# Designing a nanobody against a DksA/TraR zinc finger protein

The target is a zinc finger DksA/TraR C4-type domain-containing protein from the Patescibacteria group.

Target sequence: METDKFKIKLEEEKARIESALSDIGERDPRNTENWDIKADDTSEVTFHDEVADRFEEMDERKATEFSLETELRAINDALTAIESGRYGQCQVCQKEIELDRLEANPSARTCKEHLDS

Starting nanobody, numbered sequentially along the chain: EVQLVESGGGLVQAGGSLRLFCAASGFPVFLGSMAWLRQAPGKRREWVADIDILKKTNYADSVKDRFTISRDNAKNTVSLQMNSLKPEDTAIYFCARSGGLFGPGYDDSDSEYEYWGQGTQVTVSS

Predicted starting complex, target first:
Amino acid sequence: METDKFKIKLEEEKARIESALSDIGERDPRNTENWDIKADDTSEVTFHDEVADRFEEMDERKATEFSLETELRAINDALTAIESGRYGQCQVCQKEIELDRLEANPSARTCKEHLDS
Amino acid sequence: EVQLVESGGGLVQAGGSLRLFCAASGFPVFLGSMAWLRQAPGKRREWVADIDILKKTNYADSVKDRFTISRDNAKNTVSLQMNSLKPEDTAIYFCARSGGLFGPGYDDSDSEYEYWGQGTQVTVSS
Repeated sequence: METDKFKIKLEEEKARIESALSDIGERDPRNTENWDIKADDTSEVTFHDEVADRFEEMDERKATEFSLETELRAINDALTAIESGRYGQCQVCQKEIELDRLEANPSARTCKEHLDS
Repeated sequence: EVQLVESGGGLVQAGGSLRLFCAASGFPVFLGSMAWLRQAPGKRREWVADIDILKKTNYADSVKDRFTISRDNAKNTVSLQMNSLKPEDTAIYFCARSGGLFGPGYDDSDSEYEYWGQGTQVTVSS
């Protein structure tokens, strides 16, 4: 399998993920004052609304960071597989992953029959 | 199973507005790149807009300042607000998810998208 175009795509996505992770770290210093804001003496209804909104934002941020980190690991694994001549094998059945699947998602680890594996 | 279902298409007069929706199931829309593309009769499918995992939005020049892509994480939907519609905007509009977490910006290649909806028709009468 010619892997040069996939290697280029993987390296470009890796750089974007690393930049995104760096930006998230800079824009979200661990601020212990979050509870001070939520401990404002405003009405209980306002406090509950703010706490619910903060948890939703925190959950989405954590899920975003987790997705970025997970994809970065998948990209690094795919780049290693390219270097070792193992790229494009389904980790479940060991058959070749479909070319159109790899074109859309170069870090794919499974063929279309094993998407949920 | 991953599914994308578009809705909100229809017939509208030139200068009018229309809002399209894409309902996703099987994944959260905010954990990746979502795009709108369109295909006019007899033409290649073209990219219209995307929104990536960081909420960054990009638009084709032909729709910039008229269309707005947005997402609603609670409803797990992506929408396209289309204002100042022109007959040239007549097309089948598709919702798609990129295999990467960031959209390509502009891309007229279907090979960049892993999942597609069935499309919704938008017709703008002169």

Every structure and every effect on binding described here comes from computation, and none has been measured in an experiment.

## Round 1

The binder receives L to V at position 101, S to N at position 111 and E to D at position 114, all in CDR3. In the starting design, our first parent, L101 lies against target L68 and E71, and its backbone hydrogen-bonds to target E13. S111 pairs backbones with target A104, while E114 forms a salt bridge with target R101 and touches target A104 and N105.

The predicted effect is strongly negative. The variant cannot be placed reliably on the target, so no contacts reveal which replacement is responsible.

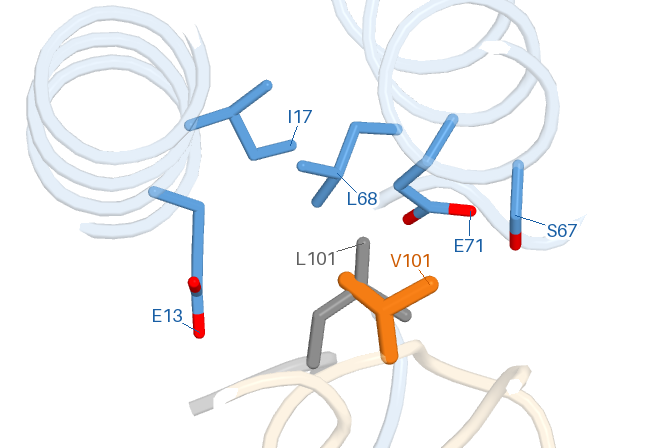
L to V at position 101, with the old side chain gray, the new one orange, and target residues including E13, L68 and E71 blue. Dashes in these pictures mark polar contacts in a single prediction; the discussion ignores those that don't recur across predictions.

## Round 2

The replacements are K to R at position 56, G to S at position 103, D to S at position 107 and E to D at position 114. Binder K56 and D107 have no lasting partners, the G103 backbone hydrogen-bonds to target R16, and E114 pairs with target R101.

Predicted binding is greatly reduced, and no dependable complex emerges. Aspartate keeps the charge of glutamate but is one carbon shorter, so it may fall short of the target arginine.

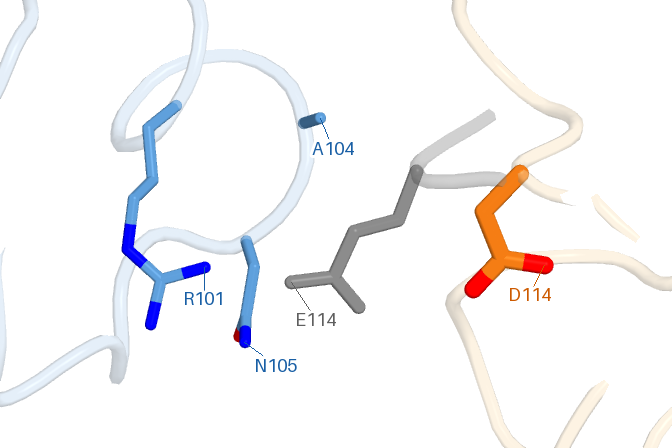
E to D at position 114, beside target R101, A104 and N105.

## Round 3

This round combines K to R at position 56, S to N at position 111 and E to D at position 114. Of the old residues, S111 and E114 engage the target, around A104 and R101.

Again the predicted effect is strongly negative, with the docking uncertain. Binder D114 is the one replacement common to all the variants so far, making it the leading suspect.

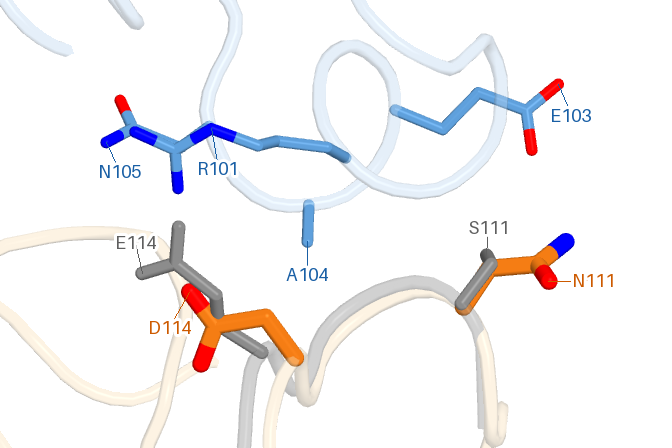
E to D at position 114 and S to N at position 111, near target R101, A104 and N105.

## Round 4

Here we have F to H at position 30 in CDR1, I to M at position 53 in CDR2 and E to T at position 114. Binder F30 rests on target E60 and A63, I53 meets T64 and L68 on the same target helix, and E114 holds target R101.

Predicted binding is sharply reduced, and the model settles on no trustworthy placement. Threonine cannot form a salt bridge, and histidine offers less nonpolar surface than phenylalanine; either could contribute.

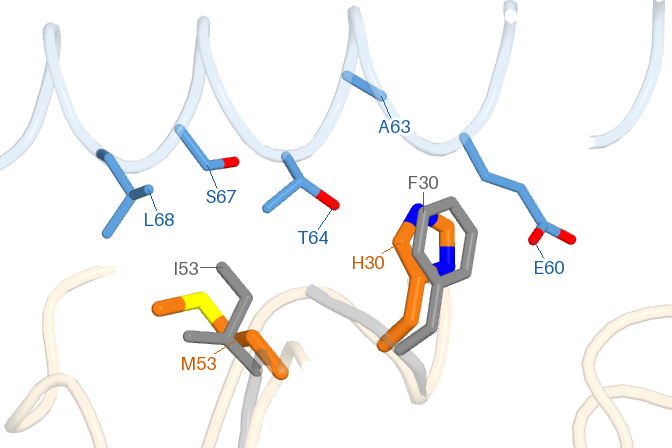
I to M at position 53 and F to H at position 30, overlaid on the parent's pose near target E60, A63, T64 and L68.

## Round 5

The variant carries F to N at position 30, L to V at position 101 and E to D at position 114. The old side chains contact, respectively, target E60 and A63, target L68 and E71, and the patch around target R101.

The predicted effect is negative, so the starting design remains the parent. No reliable geometry is available, though all three side chains shrink and may leave gaps.

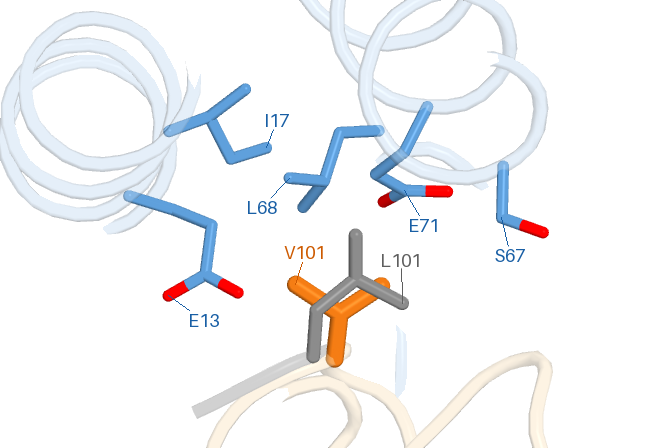
L to V at position 101, among target E13, I17, L68 and E71.

## Round 6

The replacements are L to N at position 31, L to V at position 101 and Y to F at position 115. Binder L31 in CDR1 touches target A63, L101 sits against target L68 and E71, and Y115 in CDR3 grazes target L115.

Predicted binding is improved, and this variant becomes the parent. V101 keeps the backbone bond to target E13 and contacts target I17 and E71. F115 settles against target L115, while N31 only brushes target S67. Binder K55 gains a salt bridge to target E60, although F30 loses its contact there. Valine is evidently acceptable at position 101 in this setting, which adds to the suspicion on D114.

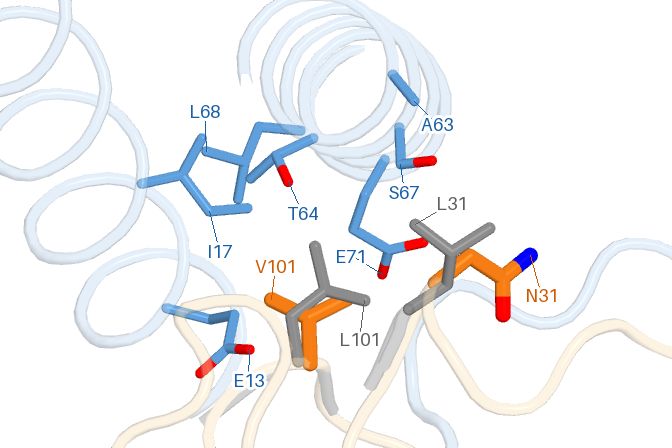
L to V at position 101 and L to N at position 31, with target I17, A63, S67 and E71.

## Round 7

Two reversions, N to L at position 31 and F to Y at position 115, accompany S to N at position 111 and E to A at position 112. In the parent, N31 skims target S67, F115 touches target L115, S111 bonds to the backbone of target A104, and E112 forms a salt bridge with target K9.

The predicted effect is positive, and all four replacements carry forward. The binder shifts on the target. N111 hydrogen-bonds to target D100 and K112, Y115 adds a hydrogen bond to target D116, and L31 regains target A63 while its backbone bonds to target S67. Binder D52 now pairs with target R16. Together, these gains plausibly outweigh the salt bridge that A112 cannot make.

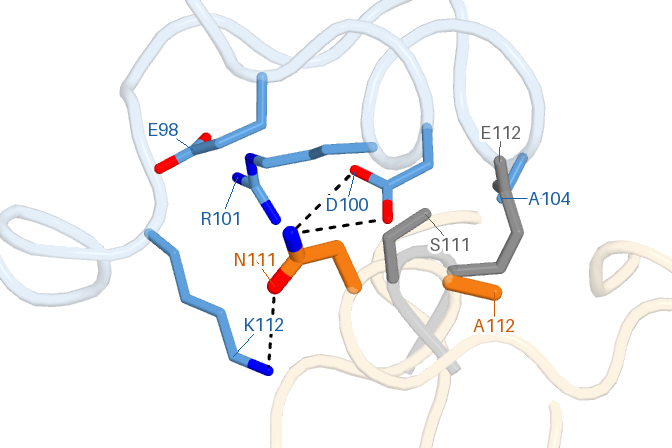
S to N at position 111 and E to A at position 112, with the old binder overlaid on the new pose near target D100, A104 and K112.

## Round 8

CDR3 receives V to L at position 101, D to S at position 107 and N to G at position 111. Beforehand, V101 contacts target E71, D107 grazes target A104, and N111 bonds to target D100 and K112.

Predicted binding is essentially unchanged, and the parent stays. L101 reaches target L68, G111 holds target D100 through its backbone, and binder G99 gains a backbone bond to target N105. Losses, including binder I53 against target L68, seem to offset these gains. The asparagine side chain therefore appears dispensable in this combination.

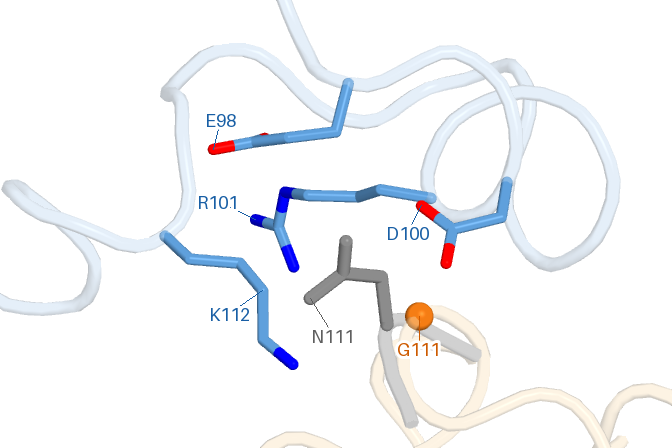
N to G at position 111, beside target D100, R101 and K112.

## Round 9

The replacements are P to K at position 28 in CDR1, with S to G at position 98 and S to R at position 109 in CDR3. Neither P28 nor S98 consistently touches the target, and S109 only skims target D100.

Predicted binding is improved, giving a new parent with all three. R109 lies along target D100 and forms a salt bridge with target E103. A long, positive side chain suits this acidic patch and is the likeliest explanation. K28 and G98 make no persistent contacts, but could act through loop shape.

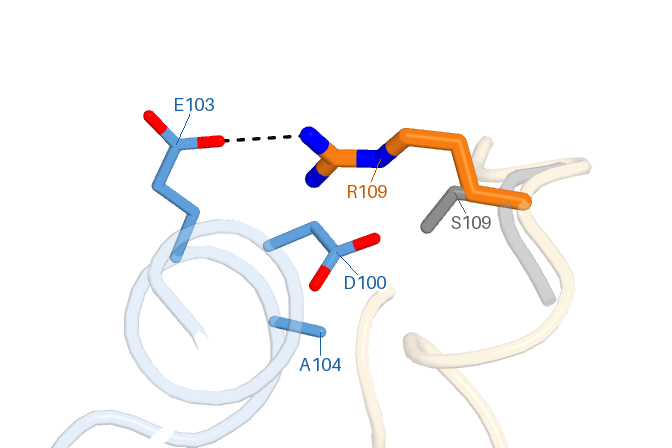
S to R at position 109, with target D100, E103 and A104.

## Round 10

This round makes K to P at position 28, N to S at position 111 and A to V at position 112. Binder K28 has no regular partner, N111 bonds to target D100 and K112, and A112 brushes target A104.

The predicted effect is large and negative. S111 still touches target D100, but the hydrogen bonds are gone. V112 presses against target A104 as binder P104 loses that contact, and binder D52 parts from target R16. Since glycine is tolerated at position 111 in round 8, the combined losses are a better explanation than removal of asparagine alone.

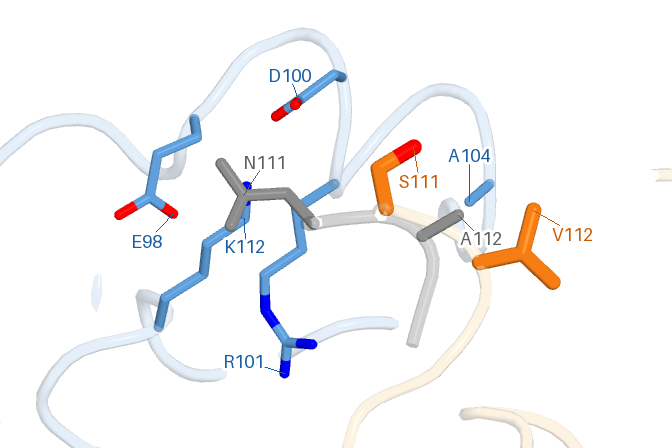
N to S at position 111 and A to V at position 112, near target D100, A104 and K112.

## Round 11

The variant has L to V at position 31, D to E at position 52 and K to R at position 55. Binder L31 spans target A63, T64 and S67. In CDR2, D52 pairs with target R16, and K55 no longer has a stable partner.

Predicted binding is reduced. E52 preserves the salt bridge, but V31 packs only against target A63, while keeping its backbone bond to target S67. Binder K56 also comes close to target R16. Poorer coverage of the helix and repulsion between positive charges may both count.

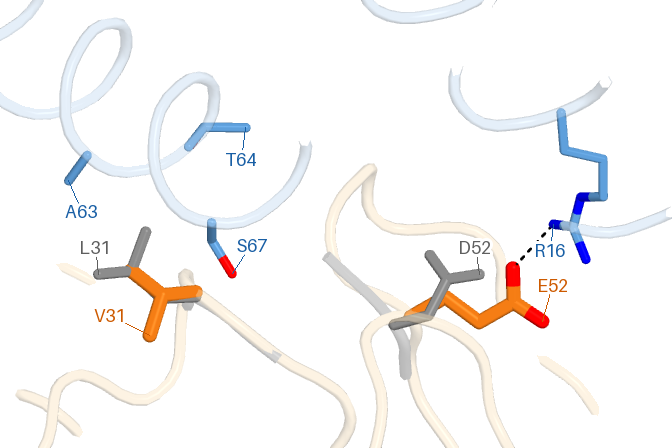
L to V at position 31 and D to E at position 52, with target R16, A63, T64 and S67.

## Round 12

Next come L to N at position 31, L to F at position 54 and R to H at position 109. L31 covers target A63, T64 and S67, L54 in CDR2 touches target A20, and R109 engages target D100 and E103.

The predicted effect is strongly negative. F54 adds contact with target L68, but N31 holds only target S67, H109 disengages, and binder D52 loses target R16. Histidine is shorter than arginine and mostly neutral, so it probably serves the acidic patch poorly. N31 appears in the improved variant of round 6, making the lost salt bridges the stronger suspects.

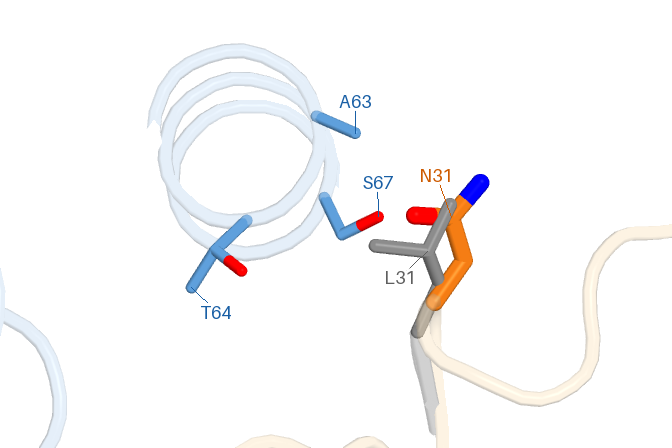
L to N at position 31, beside target A63, T64 and S67.

## Round 13

The replacements are V to L at position 101, R to S at position 109 and N to D at position 111. In the parent, V101 touches target E71, R109 pairs with target E103, and N111 bonds to target D100 and K112.

Predicted binding is greatly reduced. Although L101 reaches target L68, S109 finds no partner. D111 pairs backbones with target A104 but brings its negative charge close to target E103. Exchanging attraction for repulsion at this glutamate probably explains much of the loss.

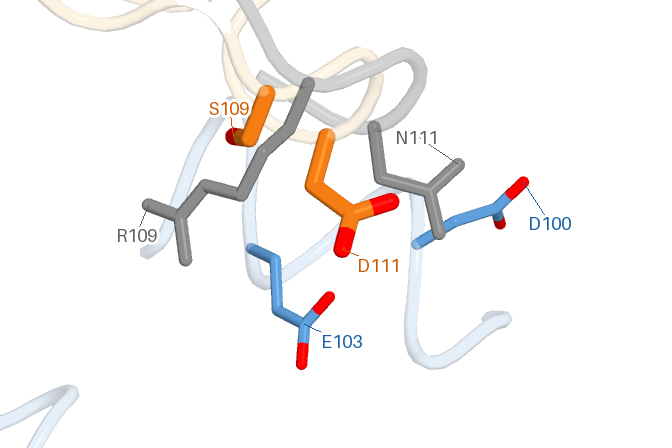
N to D at position 111 and R to S at position 109, with the old binder overlaid on the new pose near target D100 and E103.

## Round 14

Each CDR takes one replacement: F to H at position 30, D to Y at position 52 and E to Y at position 114. F30 leans on target E60 and A63, while D52 and E114 pair with target R16 and R101, respectively.

A strongly negative predicted effect follows, without a credible bound arrangement. Neutral tyrosines cannot supply either salt bridge, which is a plausible cause, though H30 may contribute.

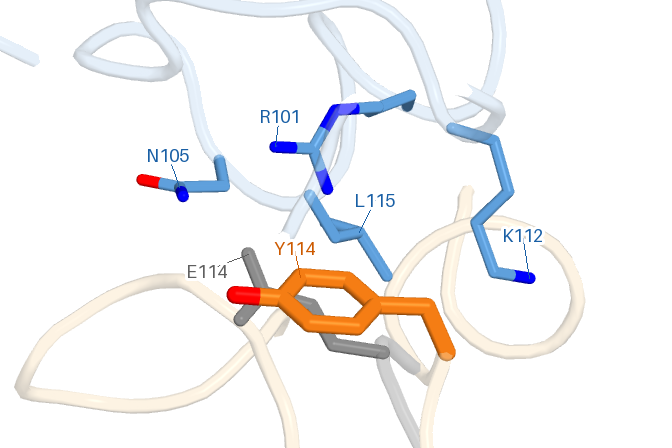
E to Y at position 114, overlaid on the parent's pose near target R101, N105 and L115.

## Round 15

This round brings G to S at position 100, N to F at position 111 and A to R at position 112. Binder G100 lightly touches target E71 and N105, N111 bonds to target D100 and K112, and A112 grazes target A104.

Predicted binding is sharply reduced. In a shifted pose, S100 hydrogen-bonds to target E13 and R112 forms a salt bridge with target E103. However, F111 has no lasting contact, D52 loses target R16, and CDR1 gives up some packing. The new bonds apparently cannot repay losses spread across the interface.

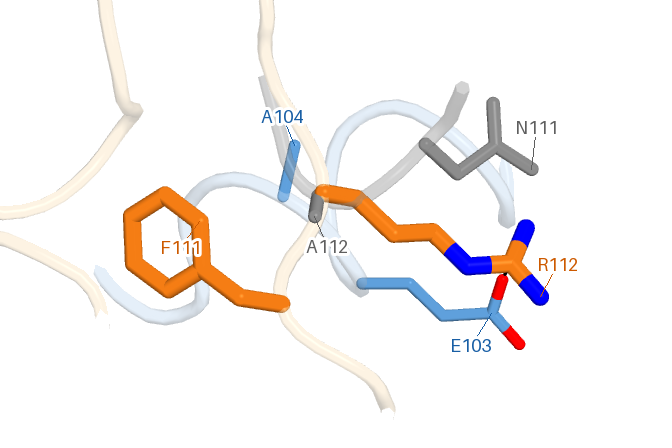
N to F at position 111 and A to R at position 112, with the old binder overlaid on the new pose near target E103 and A104.

## Round 16

The variant combines D to E at position 52, G to A at position 100 and V to F at position 101. D52 pairs with target R16, G100 skims target E71 and N105, and V101 rests against target E71.

The predicted effect is strongly negative, and the binder's placement is unresolved. Because E52 keeps its salt bridge in round 11, crowding at binder positions 100 and 101 is the more tempting explanation.

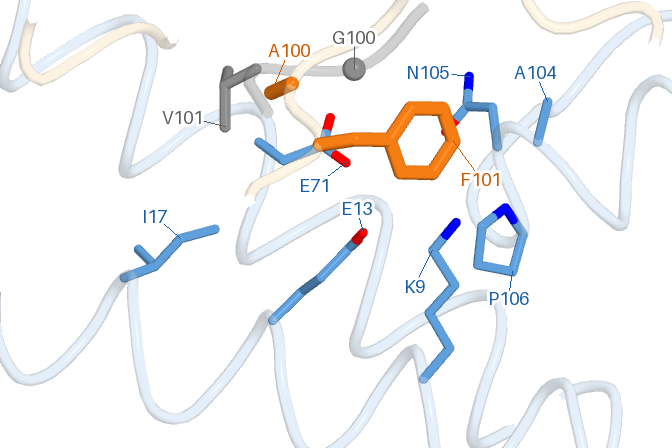
V to F at position 101 and G to A at position 100, overlaid on the parent's pose near target E13, I17, E71 and N105.

## Round 17

CDR3 takes G to F at position 99, G to H at position 100 and E to W at position 114. Both glycines brush target N105, while E114 pairs with target R101 and touches target L115.

Predicted binding is much reduced. H100 lies against target E13, but F99 and W114 make only glancing contacts. The salt bridge to target R101 disappears, and binder P104 and R109 lose packing. The large rings seem to disturb the loop while offering little in return.

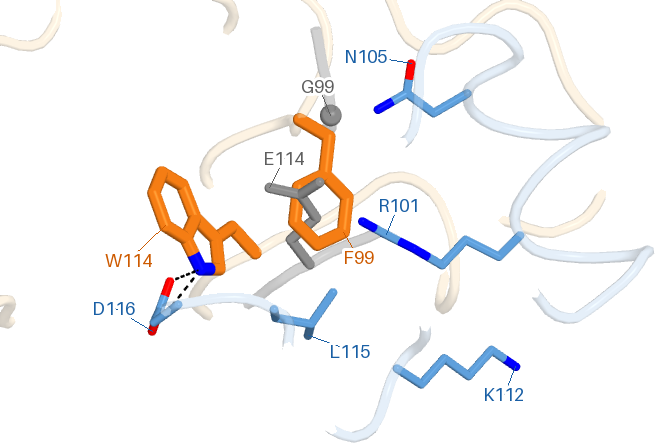
E to W at position 114 and G to F at position 99, with target R101, N105 and L115.

## Round 18

The replacements are I to H at position 53, L to T at position 54 and F to Q at position 102. Binder I53 contacts target T64 and L68, L54 meets target A20, and F102 in CDR3 lies across target E13, R16 and I17.

The predicted effect is strongly negative, with no reliable model of the complex. All three side chains become more polar, probably weakening the hydrophobic surface that faces the target's helices.

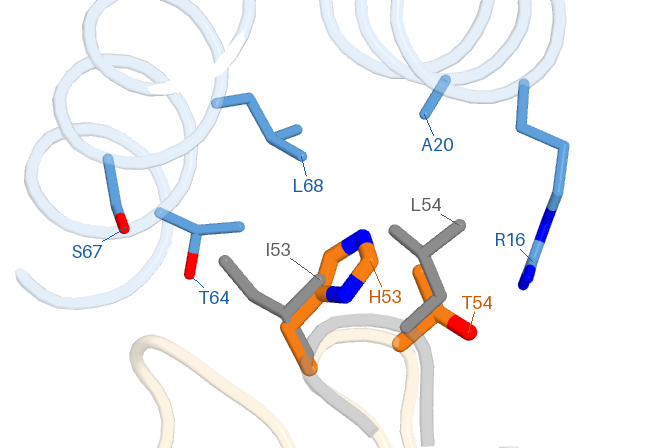
I to H at position 53 and L to T at position 54, overlaid on the parent's pose near target A20, T64 and L68.

## The resulting design

The best design is the parent established in round 9: EVQLVESGGGLVQAGGSLRLFCAASGFKVFLGSMAWLRQAPGKRREWVADIDILKKTNYADSVKDRFTISRDNAKNTVSLQMNSLKPEDTAIYFCARGGGVFGPGYDDRDNAYEYWGQGTQVTVSS

Its predicted binding is greatly improved over the start, and its interface is modelled with confidence. It differs from the starting nanobody in carrying K28, G98, V101, R109, N111 and A112.

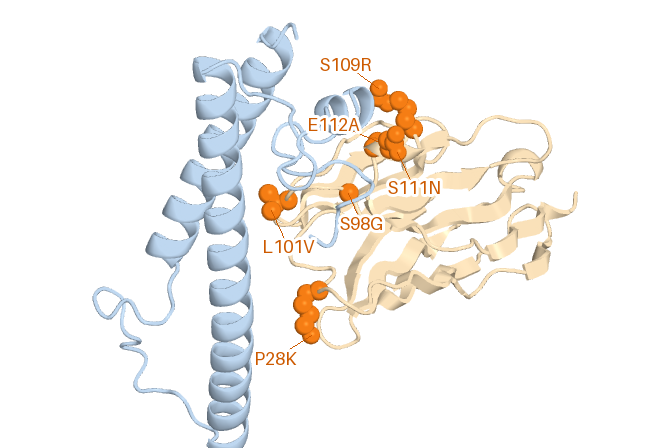
The whole final complex, with the target pale blue, the binder pale orange and side chains that differ from the start as orange spheres.

## What this target wants from a binder

Replacements are always tested in groups here, so preferences at single positions are inferences. Against the target's helices, the predictions favor hydrophobic side chains: binder F30, L31 and I53 along target E60 to L68, and binder L54 and F102 along target E13 to A20. Either valine or leucine can serve at binder position 101.

They also favor complementary charges: binder D52 for target R16, binder R109 for target E103, and binder E114 for target R101. Every variant that replaces E114 fares worse, even with aspartate. Neutral hydrogen bonding completes the interface, with binder N111 reaching target D100 and K112, and binder Y115 reaching target D116 while resting on target L115.

The predictions argue against making binder positions 53, 54 and 102 polar together, adding bulk at binder G99, G100 or A112, placing an acid beside target E103, or giving up the salt bridges to target R16, R101 and E103.